# Mutating a minibinder against ribonuclease VapC

Target, ribonuclease VapC from Polyangiaceae: MVRPSRGGFMQIVLDSSVAIASMKPREPGHADALGFLERARAAVAAGAARVLAPPELWLEVYVAEQRLAASRRAAPAAASPLGGLAIELVAPVDAGAITEFLDQLTRRMRGRRPFANATDLVYLWAARRADATVVTLDEGLLKYHGVVCDVTRPQHVRLESG

Starting minibinder, 87 residues: NDERLAFLFQALFGQFVAYYMQGKNDDKEVKKIFQEMLKLVVKLGKSSDKEIKQTTADAVKFLIHILPKSSKYAKKFKEVYDKVFKN

Modelled complex:
């Protein structure tokens, strides 16, 4: 269980896997994703949480929506998975920030870094910068828990709703 | 290598999107970021790594999608996308 930060307030970096799972009724993590997003919307509205993301969140959701539209010949479902979260953008001020982060991550993994996926690492960078927890259904990203930030499953996050 | 260029592209992508969302599209820094992104799109479009190529193509499509159709950036991204990924 990932506990709230100081004062019960929690900062969350939302990984696209959660948003995407919420759009796919037959996806194994669908119910957990939906339940988490509902709790997150309530917590944001109550001032008990902030949701943050790198721009890659919107890119990955866009790609997932395009694939769903192509497979069903119709537009994705009405409500955006990201609506009501008041998501705050976290972006690098220069490219050096990412390079320095990669070096830090490599040192902390003691050379055991399992992935070279730039998109996954950007979520870790965003969470480290914002002192936030990454919430994800991606098994690869979960392996980074405790390296530079907490990384946890949506069903294991406890949020103050008021 | 292509992995390092992909990380550089992701950083520039993030900066560009952030400036756009803040309404700073005519800032000198935005123009610089844009030019570097175009160079990287060409390089990454030639990558033997299929995932890097696809991620780059998807990112350019996304940029075209979020920018106004009249945007000089959107027009140029579309031109480069067609040249690099559709040929």
């Amino acid at each position: 269980m990932v506990r709230p930060s100081r004062g019960g307030f929690m900062q969350i970096v939302l990984d696209s896997s959660v948003a995407i799972a919420s759009m796919k009724p037959r996806e194994p993590g669908h119910a957990d994703a939906l339940g988490f997003l509902e709790r997150a919307r309530a917590a944001v509205a109550a001032g008990a949480a902030r949701v943050l993301a790198p721009p890659e969140l919107w890119l990955e959701v866009y790609v997932a929506e395009q694939r769903l539209a192509a497979s069903r010949r119709a537009a994705p479902a009405a409500a955006s998975p990201l609506g009501g979260l008041a998501i705050e953008l976290v972006a690098p001020v220069d490219a050096g920030a990412i390079t320095e982060f990669l070096d830090q991550l490599t040192r902390r993994m003691r050379g055991r870094r399992p992935f070279a996926n730039a998109t996954d690492l950007v979520y870790l960078w965003a969470a480290r910068r914002a002192d936030a927890t990454v919430v994800t259904l991606d098994e690869g990203l979960l392996k980074y828990h405790g390296v530079v930030c907490d990384v946890t499953r949506p069903q294991h996050v406890r949020l103050e709703s008021g | 290598n292509d992995e390092r260029l992909a990380f550089l592209f992701q950083a520039l992508f993030g900066q560009f999107v952030a400036y756009y969302m803040q309404g700073k599209n005519d800032d000198k820094e935005v123009k610089k970021i844009f030019q570097e992104m175009l160079k990287l799109v060409v390089k990454l479009g030639k990558s033997s790594d299929k995932e890097i190529k696809q991620t780059t193509a998807d990112a350019v499509k996304f940029l075209i999608h979020i920018l106004p159709k009249s945007s000089k950036y959107a027009k140029k991204f579309k031109e480069v996308y067609d040249k690099v990924f559709k040929n």

The target site is largely hydrophobic. Binder helix 1 lies across target Pro55, Ile98, Leu102, the acidic Glu56 and the loop around Val93. Binder helix 3 meets target Trp58, Leu59, Tyr62 and Val63.

All structures and binding effects here are computed predictions, not experimental findings. Each mutant of the binder is compared with the parent sequence, the best design so far, and its mutations carry forward only where stated.

## p.Phe13Arg

Q: What is the predicted binding outcome of p.Phe13Arg?

A: A large reduction. Binder Phe13, in helix 1, rests against target Pro55, Glu56 and Leu59, whereas the mutant cannot be placed reliably. A charged group probably suits this mostly nonpolar patch poorly, despite the nearby acid.

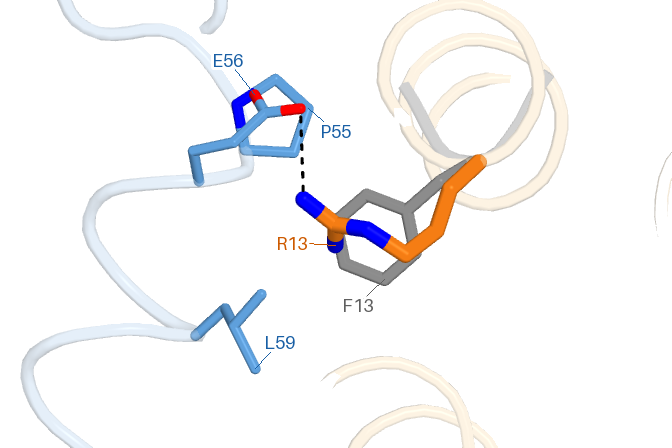
Binder p.Phe13Arg, old side chain gray and new orange, with target Pro55, Glu56 and Leu59 in blue. These views use one predicted model apiece and draw its polar contacts as dashes; the description keeps to bonds found in a majority of the models.

## p.Phe13Ile and p.Lys61Asp

Q: True or false: this mutant is predicted to bind less tightly than the parent sequence.

A: True, far less tightly. Binder Ile13 makes no stable contact, and binder Val17 loses target Pro55. Binder position 61, in helix 3, only grazes target Tyr62 either way, so the missing aromatic ring is the likelier cause.

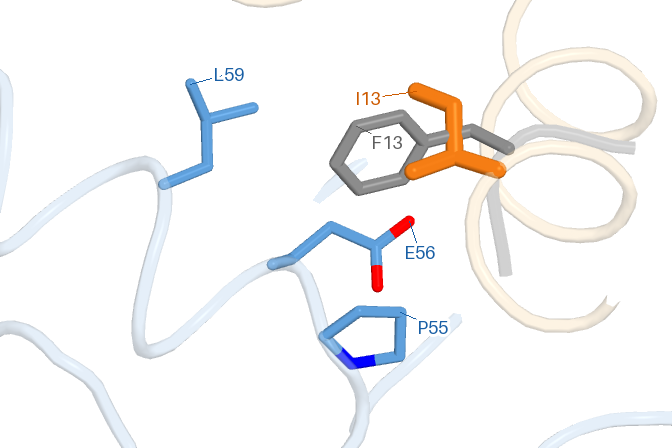
Binder p.Phe13Ile with target Pro55, Glu56 and Leu59.

## p.Ala11Phe and p.Phe13Asn

Q: Is predicted binding enhanced by these helix 1 mutations?

A: No, greatly diminished. Binder Phe11 keeps target Ala95 but trades Ile98 for Pro92 and Asp94, while binder Asn13 merely brushes target Leu59. Binder Phe7 and Gln15 also lose some packing, and a new hydrogen bond from binder Gln10 to target Glu56 apparently cannot compensate.

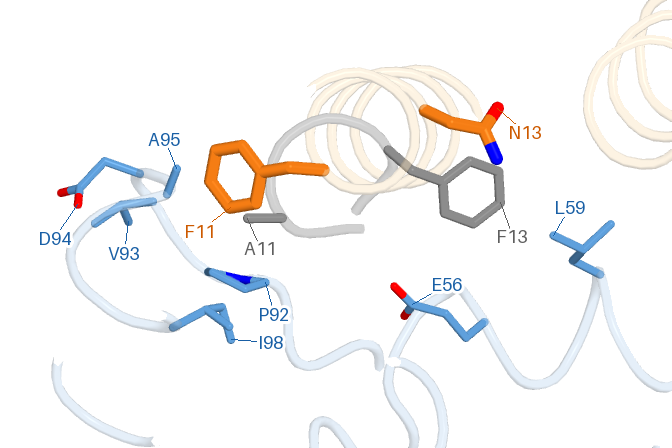
Binder p.Ala11Phe and p.Phe13Asn with target Leu59, Pro92, Ala95 and Ile98.

## p.Met21Arg, p.Asp58Asn and p.Phe62Leu

Q: What happens to modelled binding with these mutations?

A: It falls sharply, with no dependable bound arrangement. In the parent sequence, binder Met21 meets target Leu89, binder Asp58 meets target Val63, and binder Phe62 covers target Trp58, Leu59 and Tyr62. Charging one hydrophobic contact and shrinking another could both hurt.

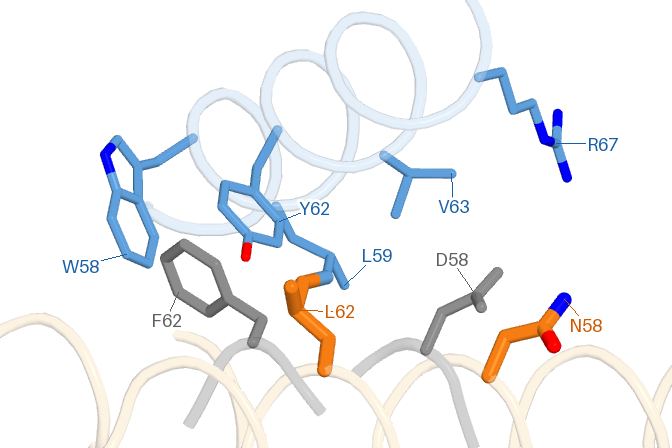
Binder p.Phe62Leu and p.Asp58Asn with target Trp58, Leu59, Tyr62 and Val63.

## p.Gln10Tyr, p.Gln15Asn and p.His65Glu

Q: True or false: these mutations weaken predicted binding.

A: True, severely. Binder Tyr10 keeps target Glu56 and adds Thr119, and binder Glu65 gains a hydrogen bond to target Tyr62. However, the shorter binder Asn15 loses target Val93 and Asp94, including the hydrogen bond to the Val93 backbone, which may outweigh those gains.

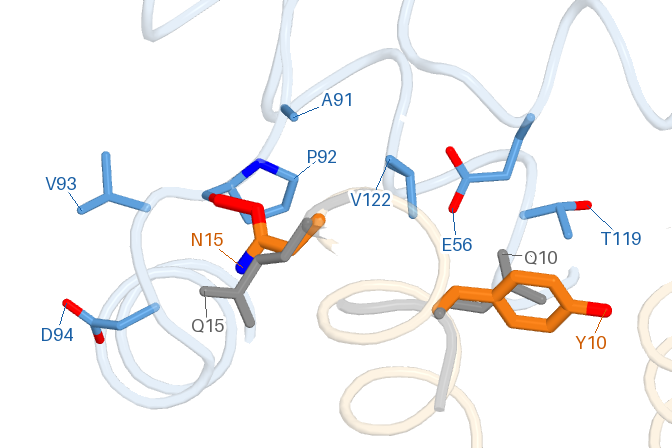
Binder p.Gln15Asn and p.Gln10Tyr with target Glu56, Pro92, Val93 and Thr119.

## p.Ala11Leu

Q: Does p.Ala11Leu enhance computed binding?

A: No, it greatly diminishes it. Binder Leu11 keeps target Ile98 and exchanges Ala95 for Pro92 and Val122, while binder Gln15 loses its packing against target Val93. Extra bulk here probably keeps helix 1 from seating closely.

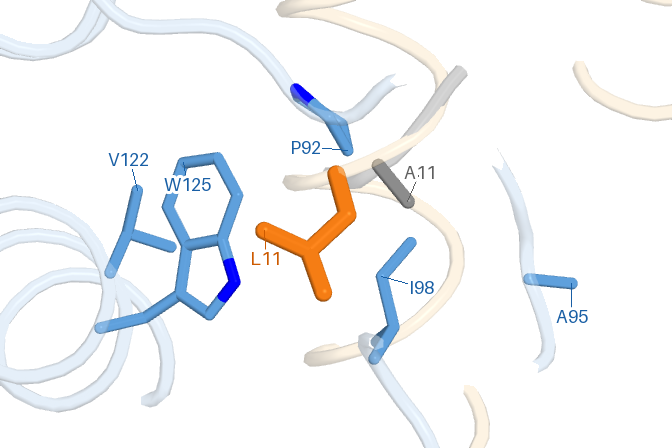
Binder p.Ala11Leu with target Pro92, Ala95, Ile98 and Val122.

## p.Gln15Phe and p.Lys61Ala

Q: What is the expected binding outcome of this pair?

A: A large reduction. Binder Phe15 still lies against target Pro92, Val93 and Asp94, but its ring cannot supply glutamine's hydrogen bond to the backbone. That loss plausibly matters more than the faint contact between binder Lys61 and target Tyr62, which also disappears.

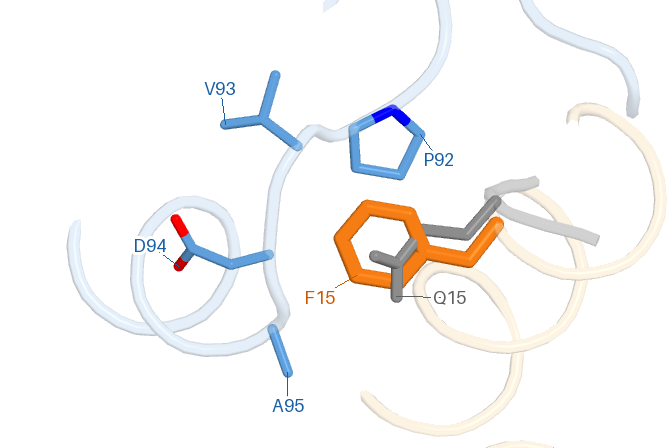
Binder p.Gln15Phe with target Pro92, Val93 and Asp94.

## p.Ala18Gln

Q: True or false: p.Ala18Gln loosens predicted binding.

A: True, it is plainly weaker. Binder Ala18, in helix 1, hardly reaches target Leu89 and Ala91, whereas glutamine packs against both. Farther away, binder Glu3 loses its salt bridge to target Arg113. The local contacts alone do not explain the decline.

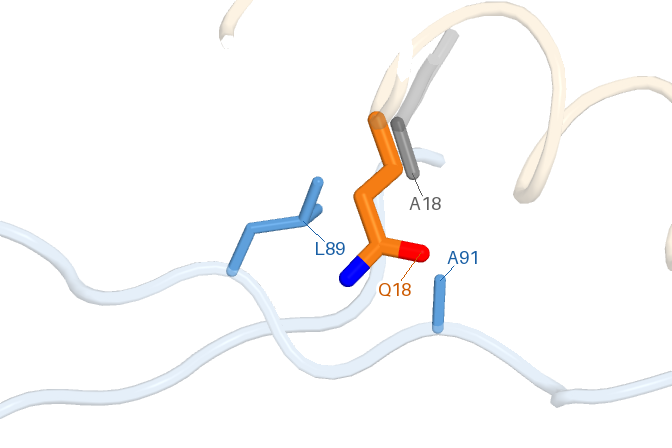
Binder p.Ala18Gln with target Leu89 and Ala91.

## p.Ala11Lys and p.Asp58Ala

Q: Is modelled binding enhanced in this mutant?

A: No, greatly diminished, and no convincing complex emerges. Binder Ala11 sits against nonpolar target Ala95 and Ile98, where a long, charged lysine probably fits badly. The effect of trimming binder Asp58, beside target Val63, cannot be separated out.

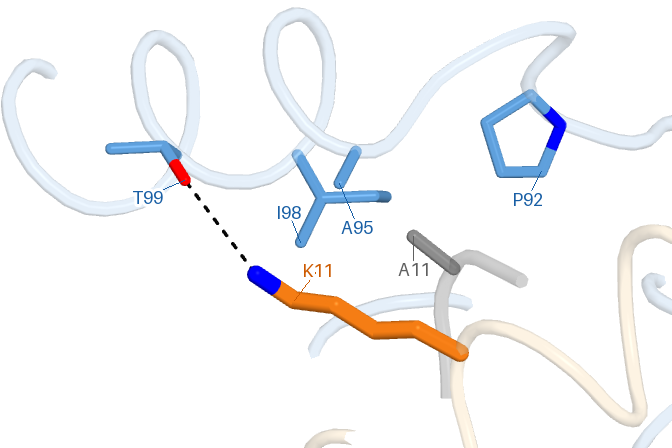
Binder p.Ala11Lys with target Ala95 and Ile98.

## p.Phe7Gln, p.Phe13Leu and p.Phe62Leu

Q: What is the predicted outcome of replacing these phenylalanines?

A: A large reduction in binding, with the binder's placement uncertain. Binder Phe7, in helix 1, normally nestles among target Ile98, Leu102, Ala118 and Leu121, while binder Phe13 and Phe62 share target Leu59. Removing all three rings probably strips away much of the hydrophobic interface.

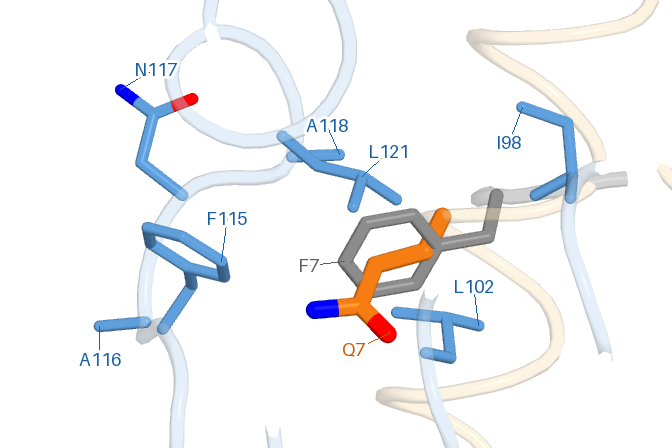
Binder p.Phe7Gln with target Ile98, Leu102, Ala118 and Leu121.

## p.Ala59Val

Q: True or false: the p.Ala59Val mutant is predicted to bind less tightly than the parent sequence.

A: False; it is predicted to bind more tightly. Binder Ala59, in helix 3, only skims target Leu59, while valine packs against it. The added methyl groups seem to fill a small hydrophobic gap. This mutant becomes the parent sequence.

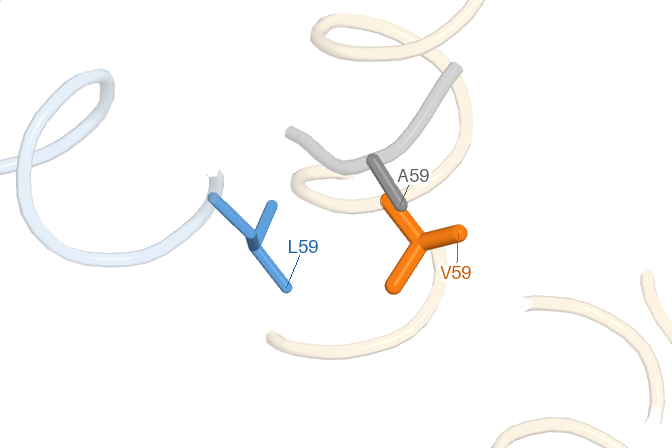
Binder p.Ala59Val with target Leu59.

## p.Glu3Asp, p.Val59Met and p.Lys61Trp

Q: Do these mutations enhance expected binding?

A: No, it drops steeply, leaving no reliable bound model. In the current parent sequence, binder Glu3 has no stable contact and binder Lys61 only grazes target Tyr62. Methionine may overfill the space where binder Val59 meets target Leu59, although the other mutations could contribute.

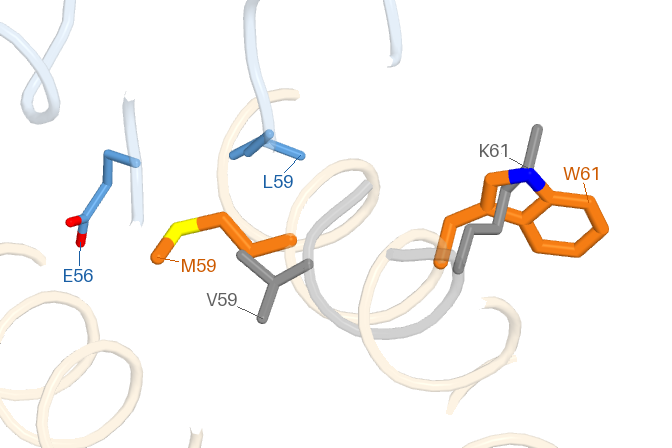
Binder p.Val59Met and p.Lys61Trp with target Glu56 and Leu59.

## p.Phe7Gln, p.Gln15Ser and p.Lys61Tyr

Q: What is the computed binding outcome of this combination?

A: A large reduction, with no trustworthy placement. Binder Phe7 had covered target Leu102 and Ala118, and binder Gln15 had bonded to the backbone of target Val93. Glutamine is probably too polar for the first role and serine too short for the second. Binder Lys61 had little contact to lose.

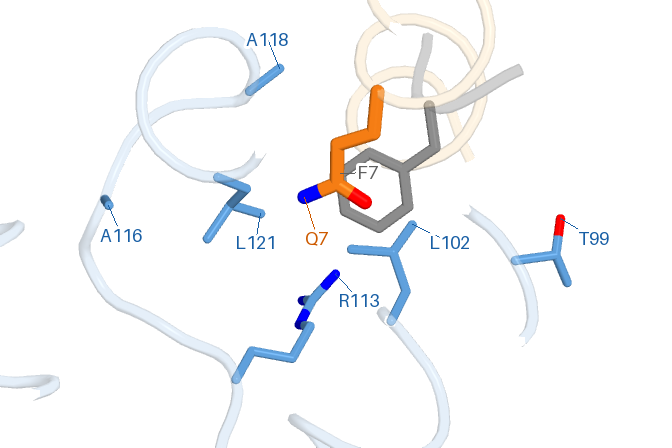
Binder p.Phe7Gln with target Leu102 and Ala118.

## p.Glu3Gln, p.Glu51Met and p.Phe62Met

Q: True or false: this mutant has weaker predicted binding than the parent sequence.

A: True, much weaker, and its bound geometry is unclear. Methionine cannot reproduce the hydrogen bond from binder Glu51, in helix 3, to target Asn117, nor the flat face that binder Phe62 offers target Trp58 and Tyr62. Either loss could matter, while binder Glu3 had no steady partner.

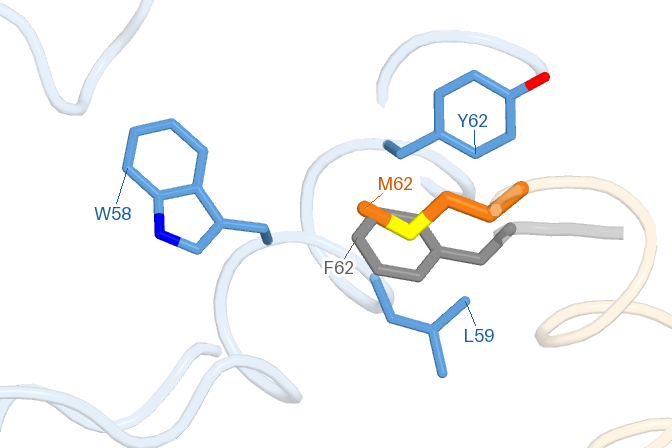
Binder p.Phe62Met with target Trp58, Leu59 and Tyr62.

## p.Arg4Phe, p.Gln10His and p.Thr55Asn

Q: Is predicted binding enhanced by these mutations?

A: Yes, enhanced. Binder position 4 swaps a salt bridge with target Asp103 for hydrophobic packing against target Ile98 and Leu102. Binder His10 keeps target Ala118, adds Val122 and hydrogen-bonds to Glu56, while binder position 55 stays marginal, near target Thr119.

Binder Phe7 and Ala11 give up some contacts and gain target Val93, and binder Leu8 picks up target Ile98. Helix 1 may be better seated, though no single mutation can take the credit. All three carry forward.

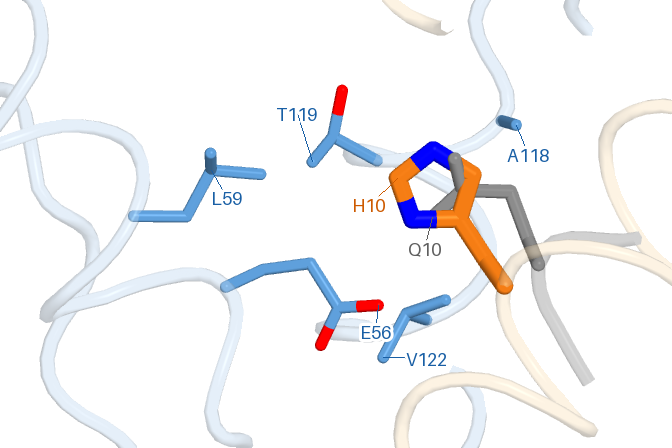
Binder p.Gln10His with target Glu56, Ala118 and Val122.

## p.Gly14Gln and p.Val80Ala

Q: What is the modelled binding outcome of this pair?

A: An improvement. Binder Gly14 scarcely reaches target Pro55 and Pro92. Glutamine packs against both and hydrogen-bonds to target Glu56 and the Val93 backbone, although binder His10 loses target Val122 and binder Val17 loses target Pro55. Bridging the site is the likely benefit, since binder position 80, in helix 4, has no stable contact either way, but neither mutation is tested alone. Both carry forward.

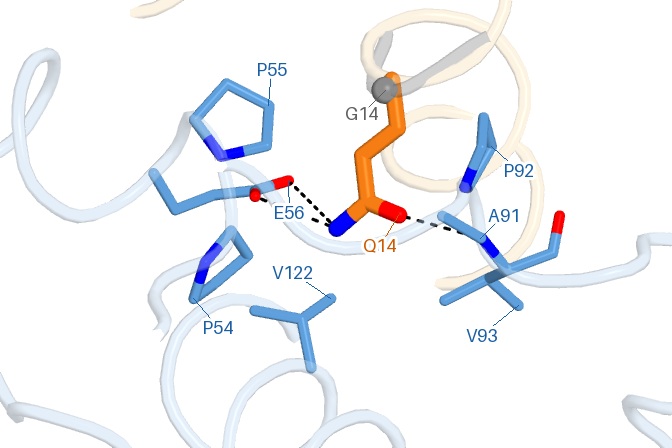
Binder p.Gly14Gln with target Pro55, Glu56, Pro92 and Val93.

## p.Asp58Trp

Q: True or false: p.Asp58Trp weakens predicted binding.

A: False; it is roughly equal. Binder Asp58 touches target Val63, and tryptophan adds target Tyr62 and Gln66. The wider contact brings no evident benefit, for reasons the contacts do not reveal. The parent sequence keeps aspartate.

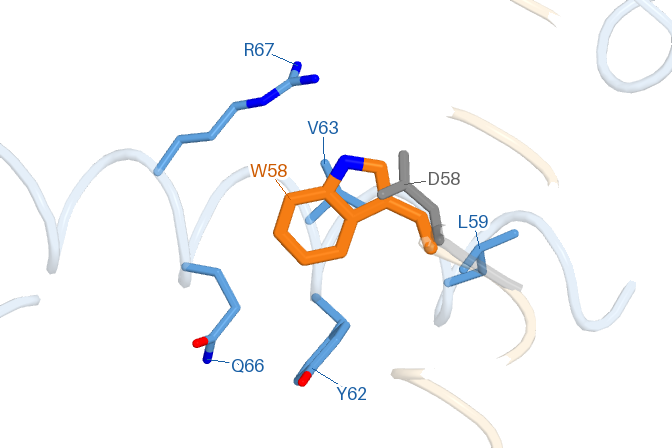
Binder p.Asp58Trp with target Tyr62, Val63 and Gln66.

## The resulting design

Best design overall: NDEFLAFLFHALFQQFVAYYMQGKNDDKEVKKIFQEMLKLVVKLGKSSDKEIKQNTADVVKFLIHILPKSSKYAKKFKEAYDKVFKN

It carries p.Arg4Phe, p.Gln10His, p.Gly14Gln, p.Thr55Asn, p.Ala59Val and p.Val80Ala. Its predicted binding is far better than the starting design's, and its interface is modelled with confidence.

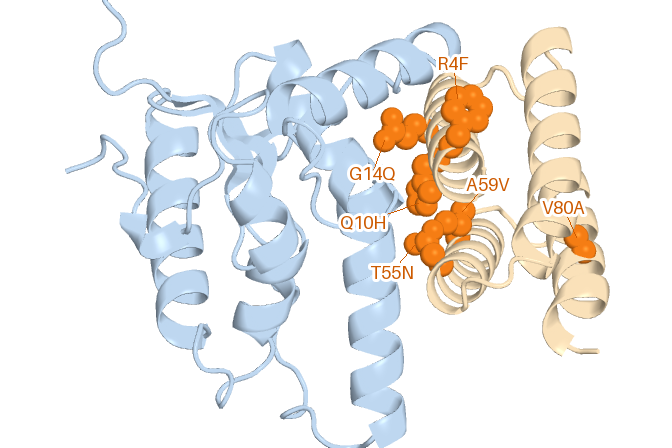
The final complex, with the target pale blue, the binder pale orange and mutated side chains as orange spheres.

## What this target wants from a binder

The predictions favor aromatic anchors: binder Phe4 and Phe7 on the hydrophobic patch around target Ile98, binder Phe13 on target Pro55, and binder Phe62 against target Trp58, Leu59 and Tyr62. Among these, only Phe13 is mutated alone.

They also favor polar side chains with enough reach to hydrogen-bond: binder His10 and Gln14 to target Glu56, and binder Gln14 and Gln15 to the target Val93 backbone. Elsewhere, modest size does best, with alanine at binder positions 11 and 18 and valine at 59.

The predictions argue against removing the aromatic anchors, enlarging those alanines, or giving up the hydrogen bond from binder Gln15. Extra contact alone is no guarantee of tighter predicted binding, as binder Gln18 and Trp58 show.